The target is aralkylamine N-acetyltransferase from Drosophilinae, a fruit fly enzyme that acetylates amines. The site in question spans helices, strands and loops, and mixes hydrophobic side chains with histidines and charged groups.

Target sequence: MAKPIADDIVVRQVDVGETEQLMTFLLAHYYPEEPLTAGTHPPEPEAADKEFLLSNVPFGTCFVALHEGRIVAAVVAGPKDSHEPEHMAEEARKYAGGKWGSILHLLSAVETATDVCRRFSVPSCLHVHALGVDPQLRGRNLGGRLMETVAQRGRDLGHQLVSVDCTSVYSARLVQRLGYQLINTLRYVDHLDASGQQVIRPPPPHESVQTFVLHL

The binder is a nanobody, starting from this sequence: EVQLLESGGGLVQPGGSLRLSCAASGFTISVYFMSWVRQAPGKGPEWVSGIEVGSNVTYYARSVKGRFTISRDNSKNTLYLQMNSLRAEDTAVYYCARVHPGHFLRLLRNLPEYRGQGTLVTVSS

Predicted structure:
Amino acid sequence: MAKPIADDIVVRQVDVGETEQLMTFLLAHYYPEEPLTAGTHPPEPEAADKEFLLSNVPFGTCFVALHEGRIVAAVVAGPKDSHEPEHMAEEARKYAGGKWGSILHLLSAVETATDVCRRFSVPSCLHVHALGVDPQLRGRNLGGRLMETVAQRGRDLGHQLVSVDCTSVYSARLVQRLGYQLINTLRYVDHLDASGQQVIRPPPPHESVQTFVLHL
Amino acid sequence: EVQLLESGGGLVQPGGSLRLSCAASGFTISVYFMSWVRQAPGKGPEWVSGIEVGSNVTYYARSVKGRFTISRDNSKNTLYLQMNSLRAEDTAVYYCARVHPGHFLRLLRNLPEYRGQGTLVTVSS
């Protein structure tokens, strides 16, 4: 492996004692612009949404980038397996009627359609749930560095696949540059509830959630 | 009927070792994420370690990483926790559970539904 370019950015694994600091960063630099969150009401994420992201920390698959001791980027990733489509569908029913339930309704449909563990004949994969970068640090490829850190962590654990649901055009461009393979596209206007109403209405330019995989 | 039976607990000195076993019946452990969870006296439950569906990919809480090893024997449908370099703070009732740690956090500090009755580990000089 080539030695990284020396700079003032430190990338390290998130510890369970740091969940408050991680969430403070995500509330500032992930949730406000994330299309599923921005495309549902009210604007603020529900407690269950935040707990879902933090529940990935114990796996040792969540990372932060630090600049002068401050979190300036974060990635939340965790394992999923062949039970995920059924689990997501159950969670979507459990939270039906609220903001988190609407988000889960879409994510459950994506998970059922992609079914990556069965599709690629792997027992599990490492899934990226969230990626946020402080816009003041834009131009340093922090998103790319964190995605590559997750991929290396997946290799070290023994995973054969990384997956990500890119809800924004910006994250989709990032992972395409990193060599990820597009396997599914779901347009937001095509995702309807039982009454025929569009479930998620993100602001422009976000038109679809695109699922990508990287073979490790 | 899903059943999990833990064994192997006991009294051990600091620095000692124990191996916990969990016999599972009513389901095949290799097709589920399996965990060890512990509850110390007067505290809420804490997720300790997990082993991935269909593989030997393993996960550990920071407090036990490097000291504990989770494994399973699929031919015996049995989960294990090898506990080395034990400390007083490891004193707890240890439960074998069919639970993903993300789901565990949502139990609001309750013990998992699909678990055994637990085995007591006491680390004391």

Numbering runs sequentially along each chain, with no antibody scheme. All structures and binding effects described here are computed, not measured. Each trial makes substitutions in the template, the best binder so far, and is compared with it. CDR1, CDR2 and CDR3 are the binder's recognition loops.

## Trial 1: S55M and H100E

What happens when S55M in CDR2 is paired with H100E in CDR3? The variant ranks far worse and is dropped. In the template, binder S55 only grazes target P123, and binder H100 has no stable partner. The variant cannot be placed reliably on the target, so there are no new contacts to interpret, and neither substitution can be blamed alone.

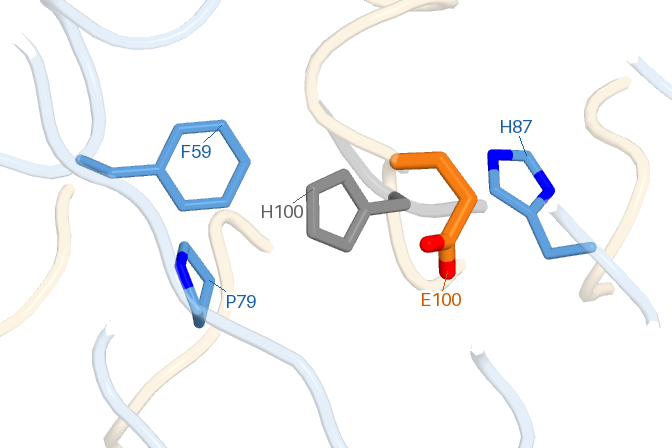
H100E, with the old side chain in gray, the new one in orange, and target F59, P79 and H87 in blue. Here and below, any dashes link polar atoms that lie close in one sampled model; the discussion ignores those that don't recur across predictions.

## Trial 2: H103F

How does H103F in CDR3 fare? It comes out ahead in the prediction and becomes the template. Histidine rests against target H87 and hydrogen-bonds to it. Phenylalanine gives up that bond but touches target F52 and E91 as well as H87, so broader packing may explain the gain. Elsewhere, binder W47 meets target F59, and binder H100 picks up a hydrogen bond to target H87.

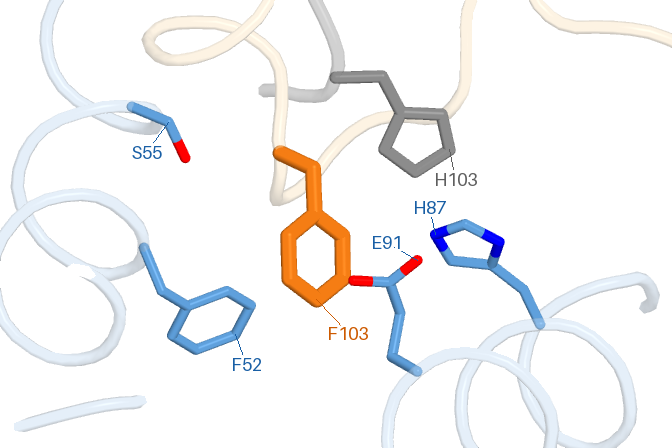
H103F beside target F52, S55, H87 and E91.

## Trial 3: V53Q

Does V53Q in CDR2 make a difference? The ranking hardly moves, and valine stays. Glutamine keeps valine's contact with target D81, reaches target P123, and hydrogen-bonds to that proline's backbone and to target S82. The new bonds may only repay the cost of taking a flexible polar side chain out of water.

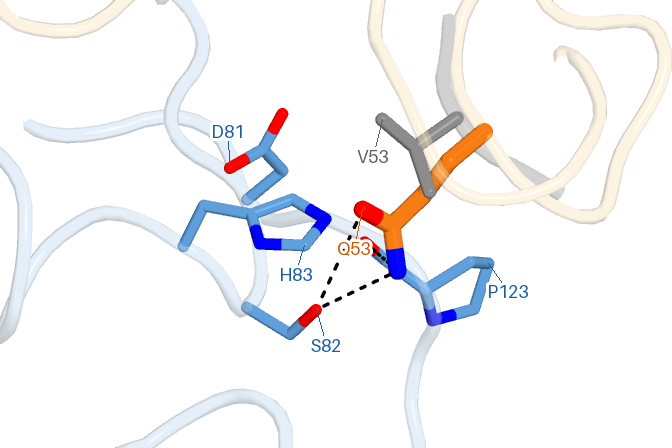
V53Q with target D81, S82, H83 and P123.

## Trial 4: V31D

What does a negative charge in CDR1, V31D, do? Predicted binding is stronger, and the substitution is carried forward. Both residues hydrogen-bond to target H83 through their backbone, while binder H100 loses its bond to target H87. These contacts do not explain the improvement.

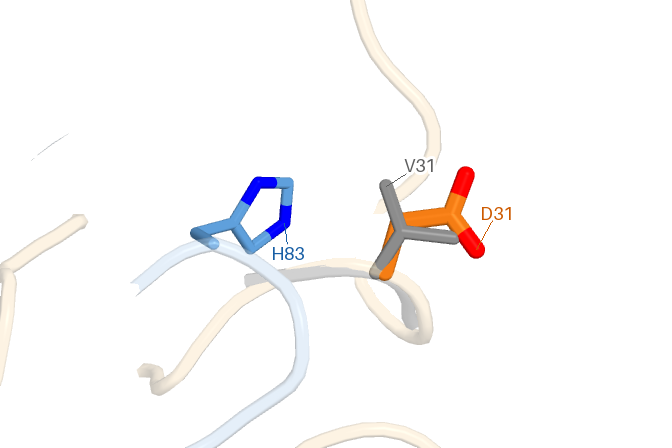
V31D next to target H83.

## Trial 5: Y59I

How does the design respond to Y59I in CDR2? It falls far behind in the prediction, so tyrosine remains. The tyrosine lies against target F59, P79 and L157 and hydrogen-bonds to target H159, whereas the variant has no dependable docked arrangement. Isoleucine is hydrophobic, but it lacks the broad ring and hydroxyl that probably suit this patch.

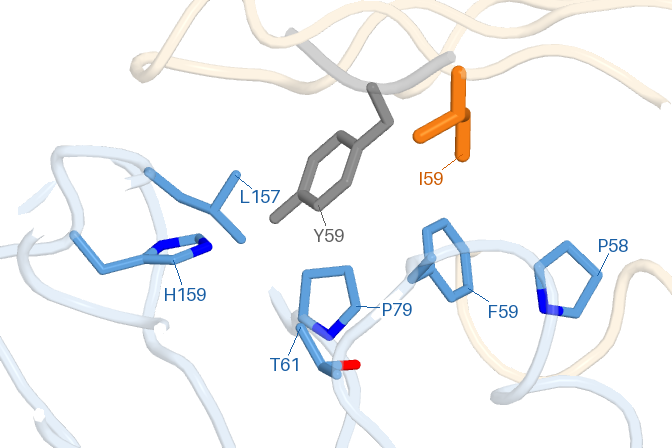
Y59I among target F59, P79, L157 and H159.

## Trial 6: V53W and L107W

What comes of placing tryptophans in CDR2 and CDR3, V53W and L107W? Predicted binding is much weaker, and the template stands. Binder W53 still touches target D81 and adds a hydrogen bond to it, while position 107 has no lasting contact in either form. However, binder Y32, W47 and E52 lose their packing against target H83, F59 and H159, respectively. Added bulk may shift the binder, though either tryptophan could be responsible.

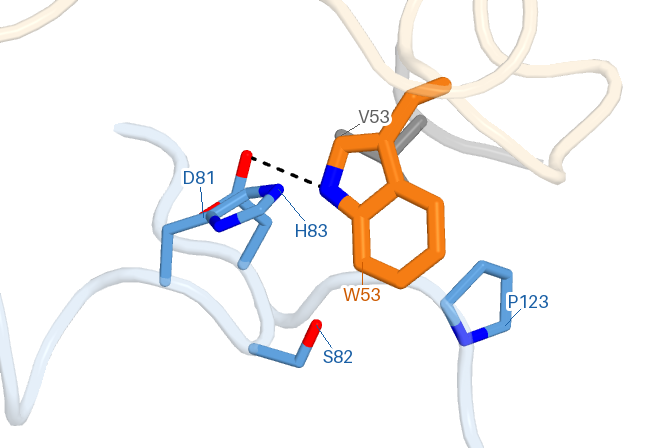
V53W near target D81, S82, H83 and P123.

## Trial 7: H100F

Where does H100F in CDR3 rank? It is about level with the template, which keeps histidine. That histidine leans on target H87, and phenylalanine does the same while extending to target H83. Either ring seems acceptable here, and the extra contact brings no clear benefit.

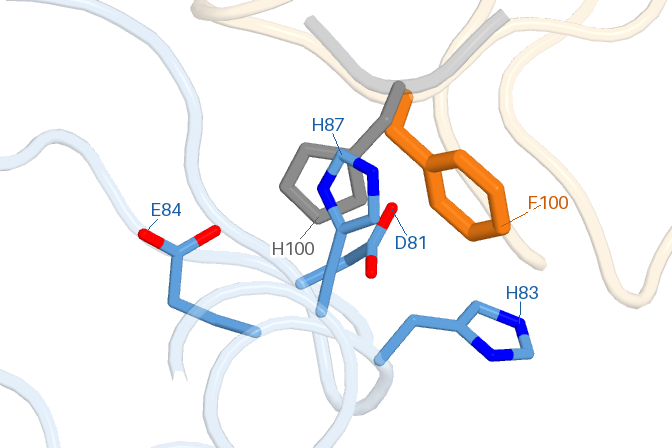
H100F with target D81, H83, E84 and H87.

## Trial 8: E52I and V57A

What follows from E52I and V57A together in CDR2? The pair ranks far worse and is set aside. Binder E52 hydrogen-bonds to target S124 and touches target H159; isoleucine offers only packing, against target P79 and S124. Binder V57 covers target L157, G158 and H159, but alanine scarcely reaches L157. The lost bond, the lost coverage or both could account for the drop.

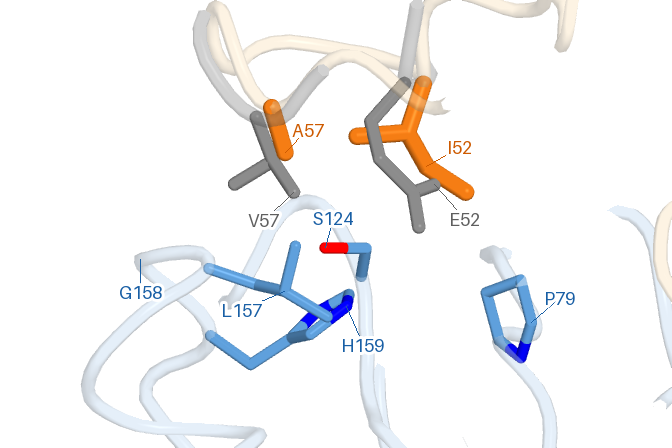
E52I and V57A with target P79, S124, L157, G158 and H159.

## Trial 9: F103H and F104I

What if F103H returns histidine to CDR3 alongside F104I? This combination ranks better and becomes the template. Binder H103 gives up target F52, still touches target H87 and E91, and regains its hydrogen bond to H87. Binder I104 meets target F59 just as phenylalanine does, but now the backbones of binder I104 and L105 bond to target S55. Binder R106 also gains a salt bridge to target E51.

Since phenylalanine is preferred at 103 when tested alone, F104I is the likelier contributor, perhaps by letting the loop settle. No trial isolates it, however.

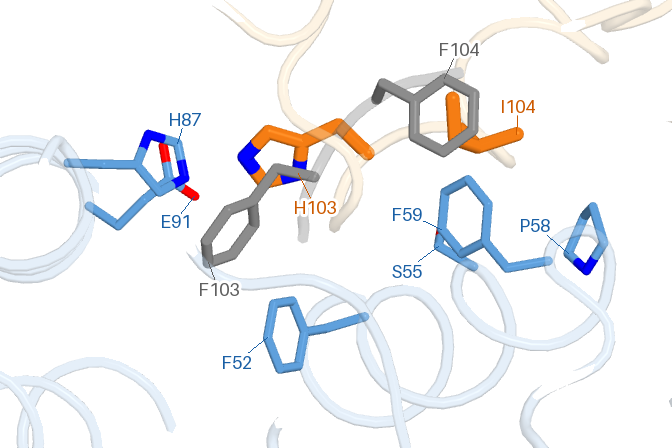
F103H and F104I with target F52, S55, F59, H87 and E91.

## Trial 10: V53S and R106K

How do V53S in CDR2 and R106K in CDR3 perform together? They strengthen predicted binding, and both are kept. Serine replaces valine's packing against target D81 with a hydrogen bond, a natural pairing of hydroxyl and carboxylate. Lysine loses arginine's salt bridges to target E51 and E91 and its bond to target Y95, yet stays near the positive target K94.

Binder S55 now meets target P123 and binder R62 bonds to target Q13, while CDR1 lets go of target H83 and binder V57 leaves target L157. Given those losses, the contacts explain the gain poorly, and neither substitution can take sole credit.

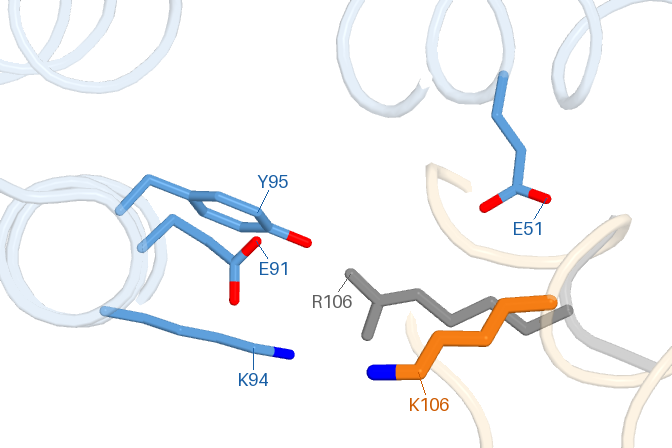
R106K near target E51, E91, K94 and Y95.

## Trial 11: S55A and R109A

What is the effect of S55A in CDR2 with R109A in CDR3? Predicted binding is essentially unchanged, so the template stays. Alanine at 55 touches target P123 as serine does. Binder position 109 loses its salt bridge to target E51, and binder R62 its bond to target Q13, while the backbone of binder D31 rejoins target H83. The bridge may be dispensable, or its loss may be offset.

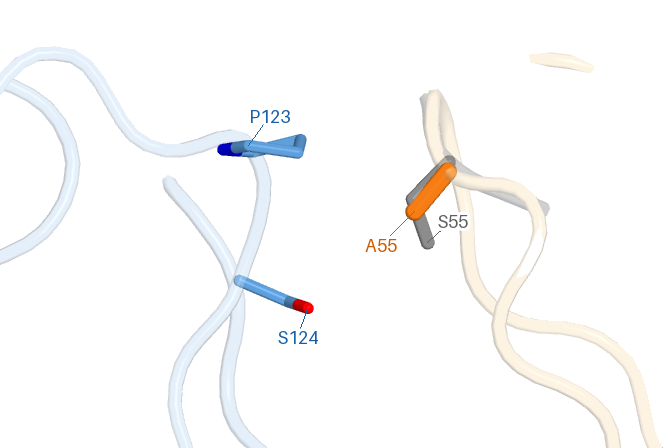
S55A beside target P123 and S124.

## Trial 12: Y59V

How does Y59V in CDR2 compare with the template? It ranks far worse and is discarded. Tyrosine's packing against target F59, P79 and L157 and its bond to target H159 give way to a complex too uncertain to interpret. As with isoleucine, a branched aliphatic side chain appears unable to stand in for the phenol ring.

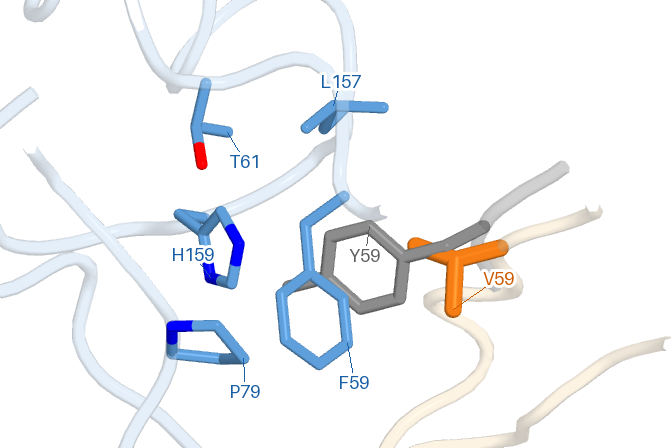
Y59V among target F59, T61, P79, L157 and H159.

## Trial 13: G54Y and G102H

What happens when glycines acquire rings, with G54Y in CDR2 and G102H in CDR3? The design comes out behind in the prediction, and both glycines remain. Binder G54 only brushes target P123, whereas tyrosine lies against target H83. Histidine at 102 keeps the backbone bond to target S55, and adds packing with target F52 and H87 and bonds to target E84 and H87.

The neighbours lose out, though. Binder I104 gains target P58 but loses its backbone bond to target S55, binder H100 loses its bond to target E84, and binder P101 leaves target P79. The new contacts may come at the expense of CDR3's fit.

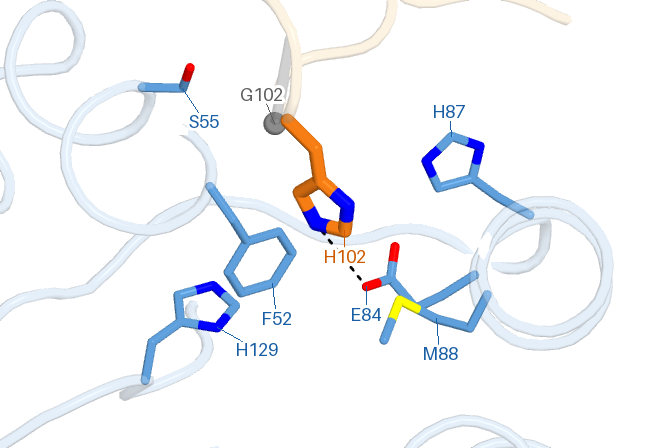
G102H with target F52, S55, E84 and H87.

## Trial 14: S55W

What does S55W do in CDR2? Predicted binding is far weaker, so serine is retained. Tryptophan keeps the contact with target P123 and reaches target Q160, and the binder gains contacts elsewhere with target H83, L157 and D15. Yet binder I104 loses its backbone bond to target S55. A large ring here may tilt the binder and disturb CDR3.

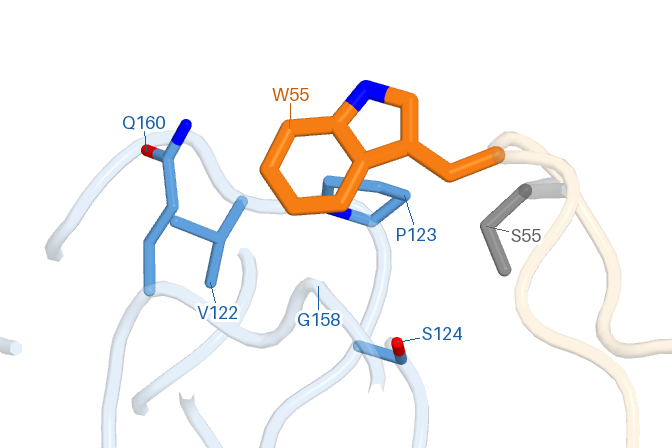
S55W near target V122, P123, S124, G158 and Q160.

## Trial 15: L105I

Does exchanging isomers in CDR3, L105I, change the ranking? The variant ranks worse, and leucine stays. Both side chains sit against target E51, L54 and S55, with a backbone bond to that serine. Binder R62 loses its bond to target Q13, while binder D31 and I104 gain contacts with target H83 and P58. The contacts offer no clear cause, although branching closer to the backbone may suit the loop less well.

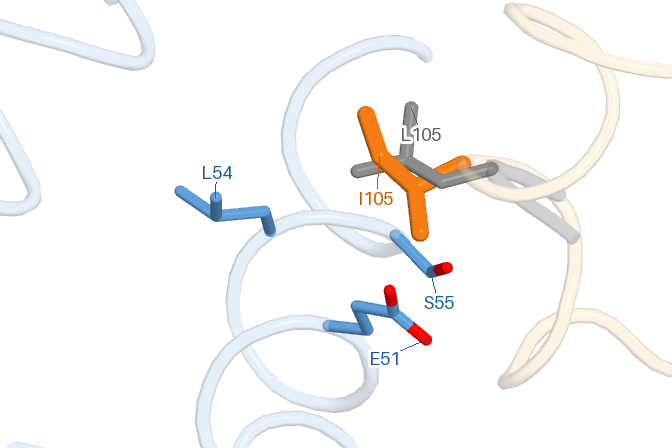
L105I against target E51, L54 and S55.

## Trial 16: S53K and K106N

Where do S53K in CDR2 and K106N in CDR3 leave the design? It lands far behind in the prediction, and neither is adopted. Lysine at 53 touches target D81 and bonds to target S82, but loses serine's bond to D81 and forms no salt bridge. Asparagine at 106 removes the like charge near target K94 but finds no steady partner.

Contacts with target H83 and L157 return, while binder E52 leaves target P79 and binder I104 loses its backbone bond to target S55. A shifted fit is plausible, with either substitution a possible cause.

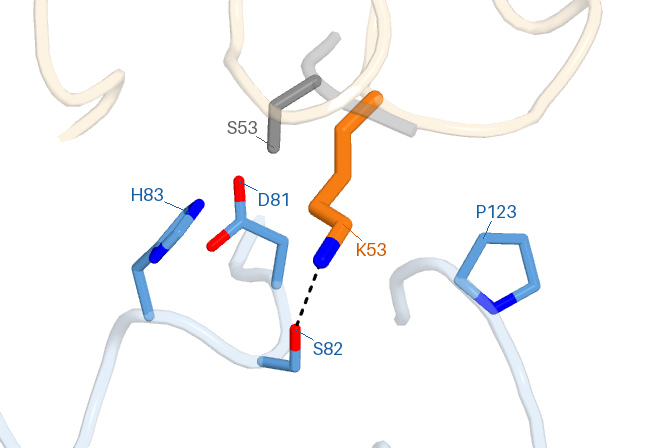
S53K with target D81, S82, H83 and P123.

## What this target wants

The best design is the template from trial 10, which ranks far better than the start and has a confidently predicted interface. It carries V31D, V53S, F104I and R106K, with position 103 back at histidine.

Final sequence: EVQLLESGGGLVQPGGSLRLSCAASGFTISDYFMSWVRQAPGKGPEWVSGIESGSNVTYYARSVKGRFTISRDNSKNTLYLQMNSLRAEDTAVYYCARVHPGHILKLLRNLPEYRGQGTLVTVSS

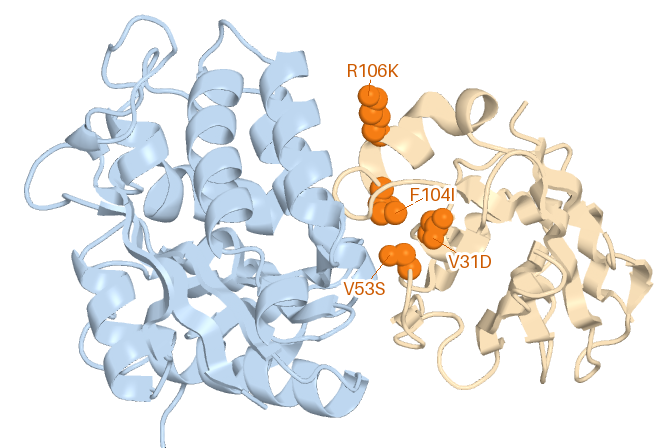
The whole final complex, with the target in pale blue, the binder in pale orange, and side chains that differ from the start as orange spheres.

The predictions favor a binder that covers the hydrophobic surface around target F59 and P79. Tyrosine at binder position 59 is the clearest preference, with binder F33, W47, P101 and I104 sharing that surface. In CDR3, they favor glycine at 102, isoleucine at 104 and leucine at 105, whose backbones all bond to target S55. Histidine or phenylalanine serves at binder position 100, and either can appear in an improved design at 103.

Among the other binder positions, aspartate is preferred to valine at 31, and a small residue suits 55. Glutamate at 52, serine at 53, valine at 57 and lysine at 106 are also favored, though only on the evidence of paired substitutions.

The predictions argue against branched aliphatic residues at binder position 59, bulk at 55, isoleucine at 105, and rings at 54 and 102 together. Tryptophan and lysine at 53 are suspect as well. Extra contacts alone are a poor guide: several variants gain them, lose the bond between binder I104 and target S55, and rank worse.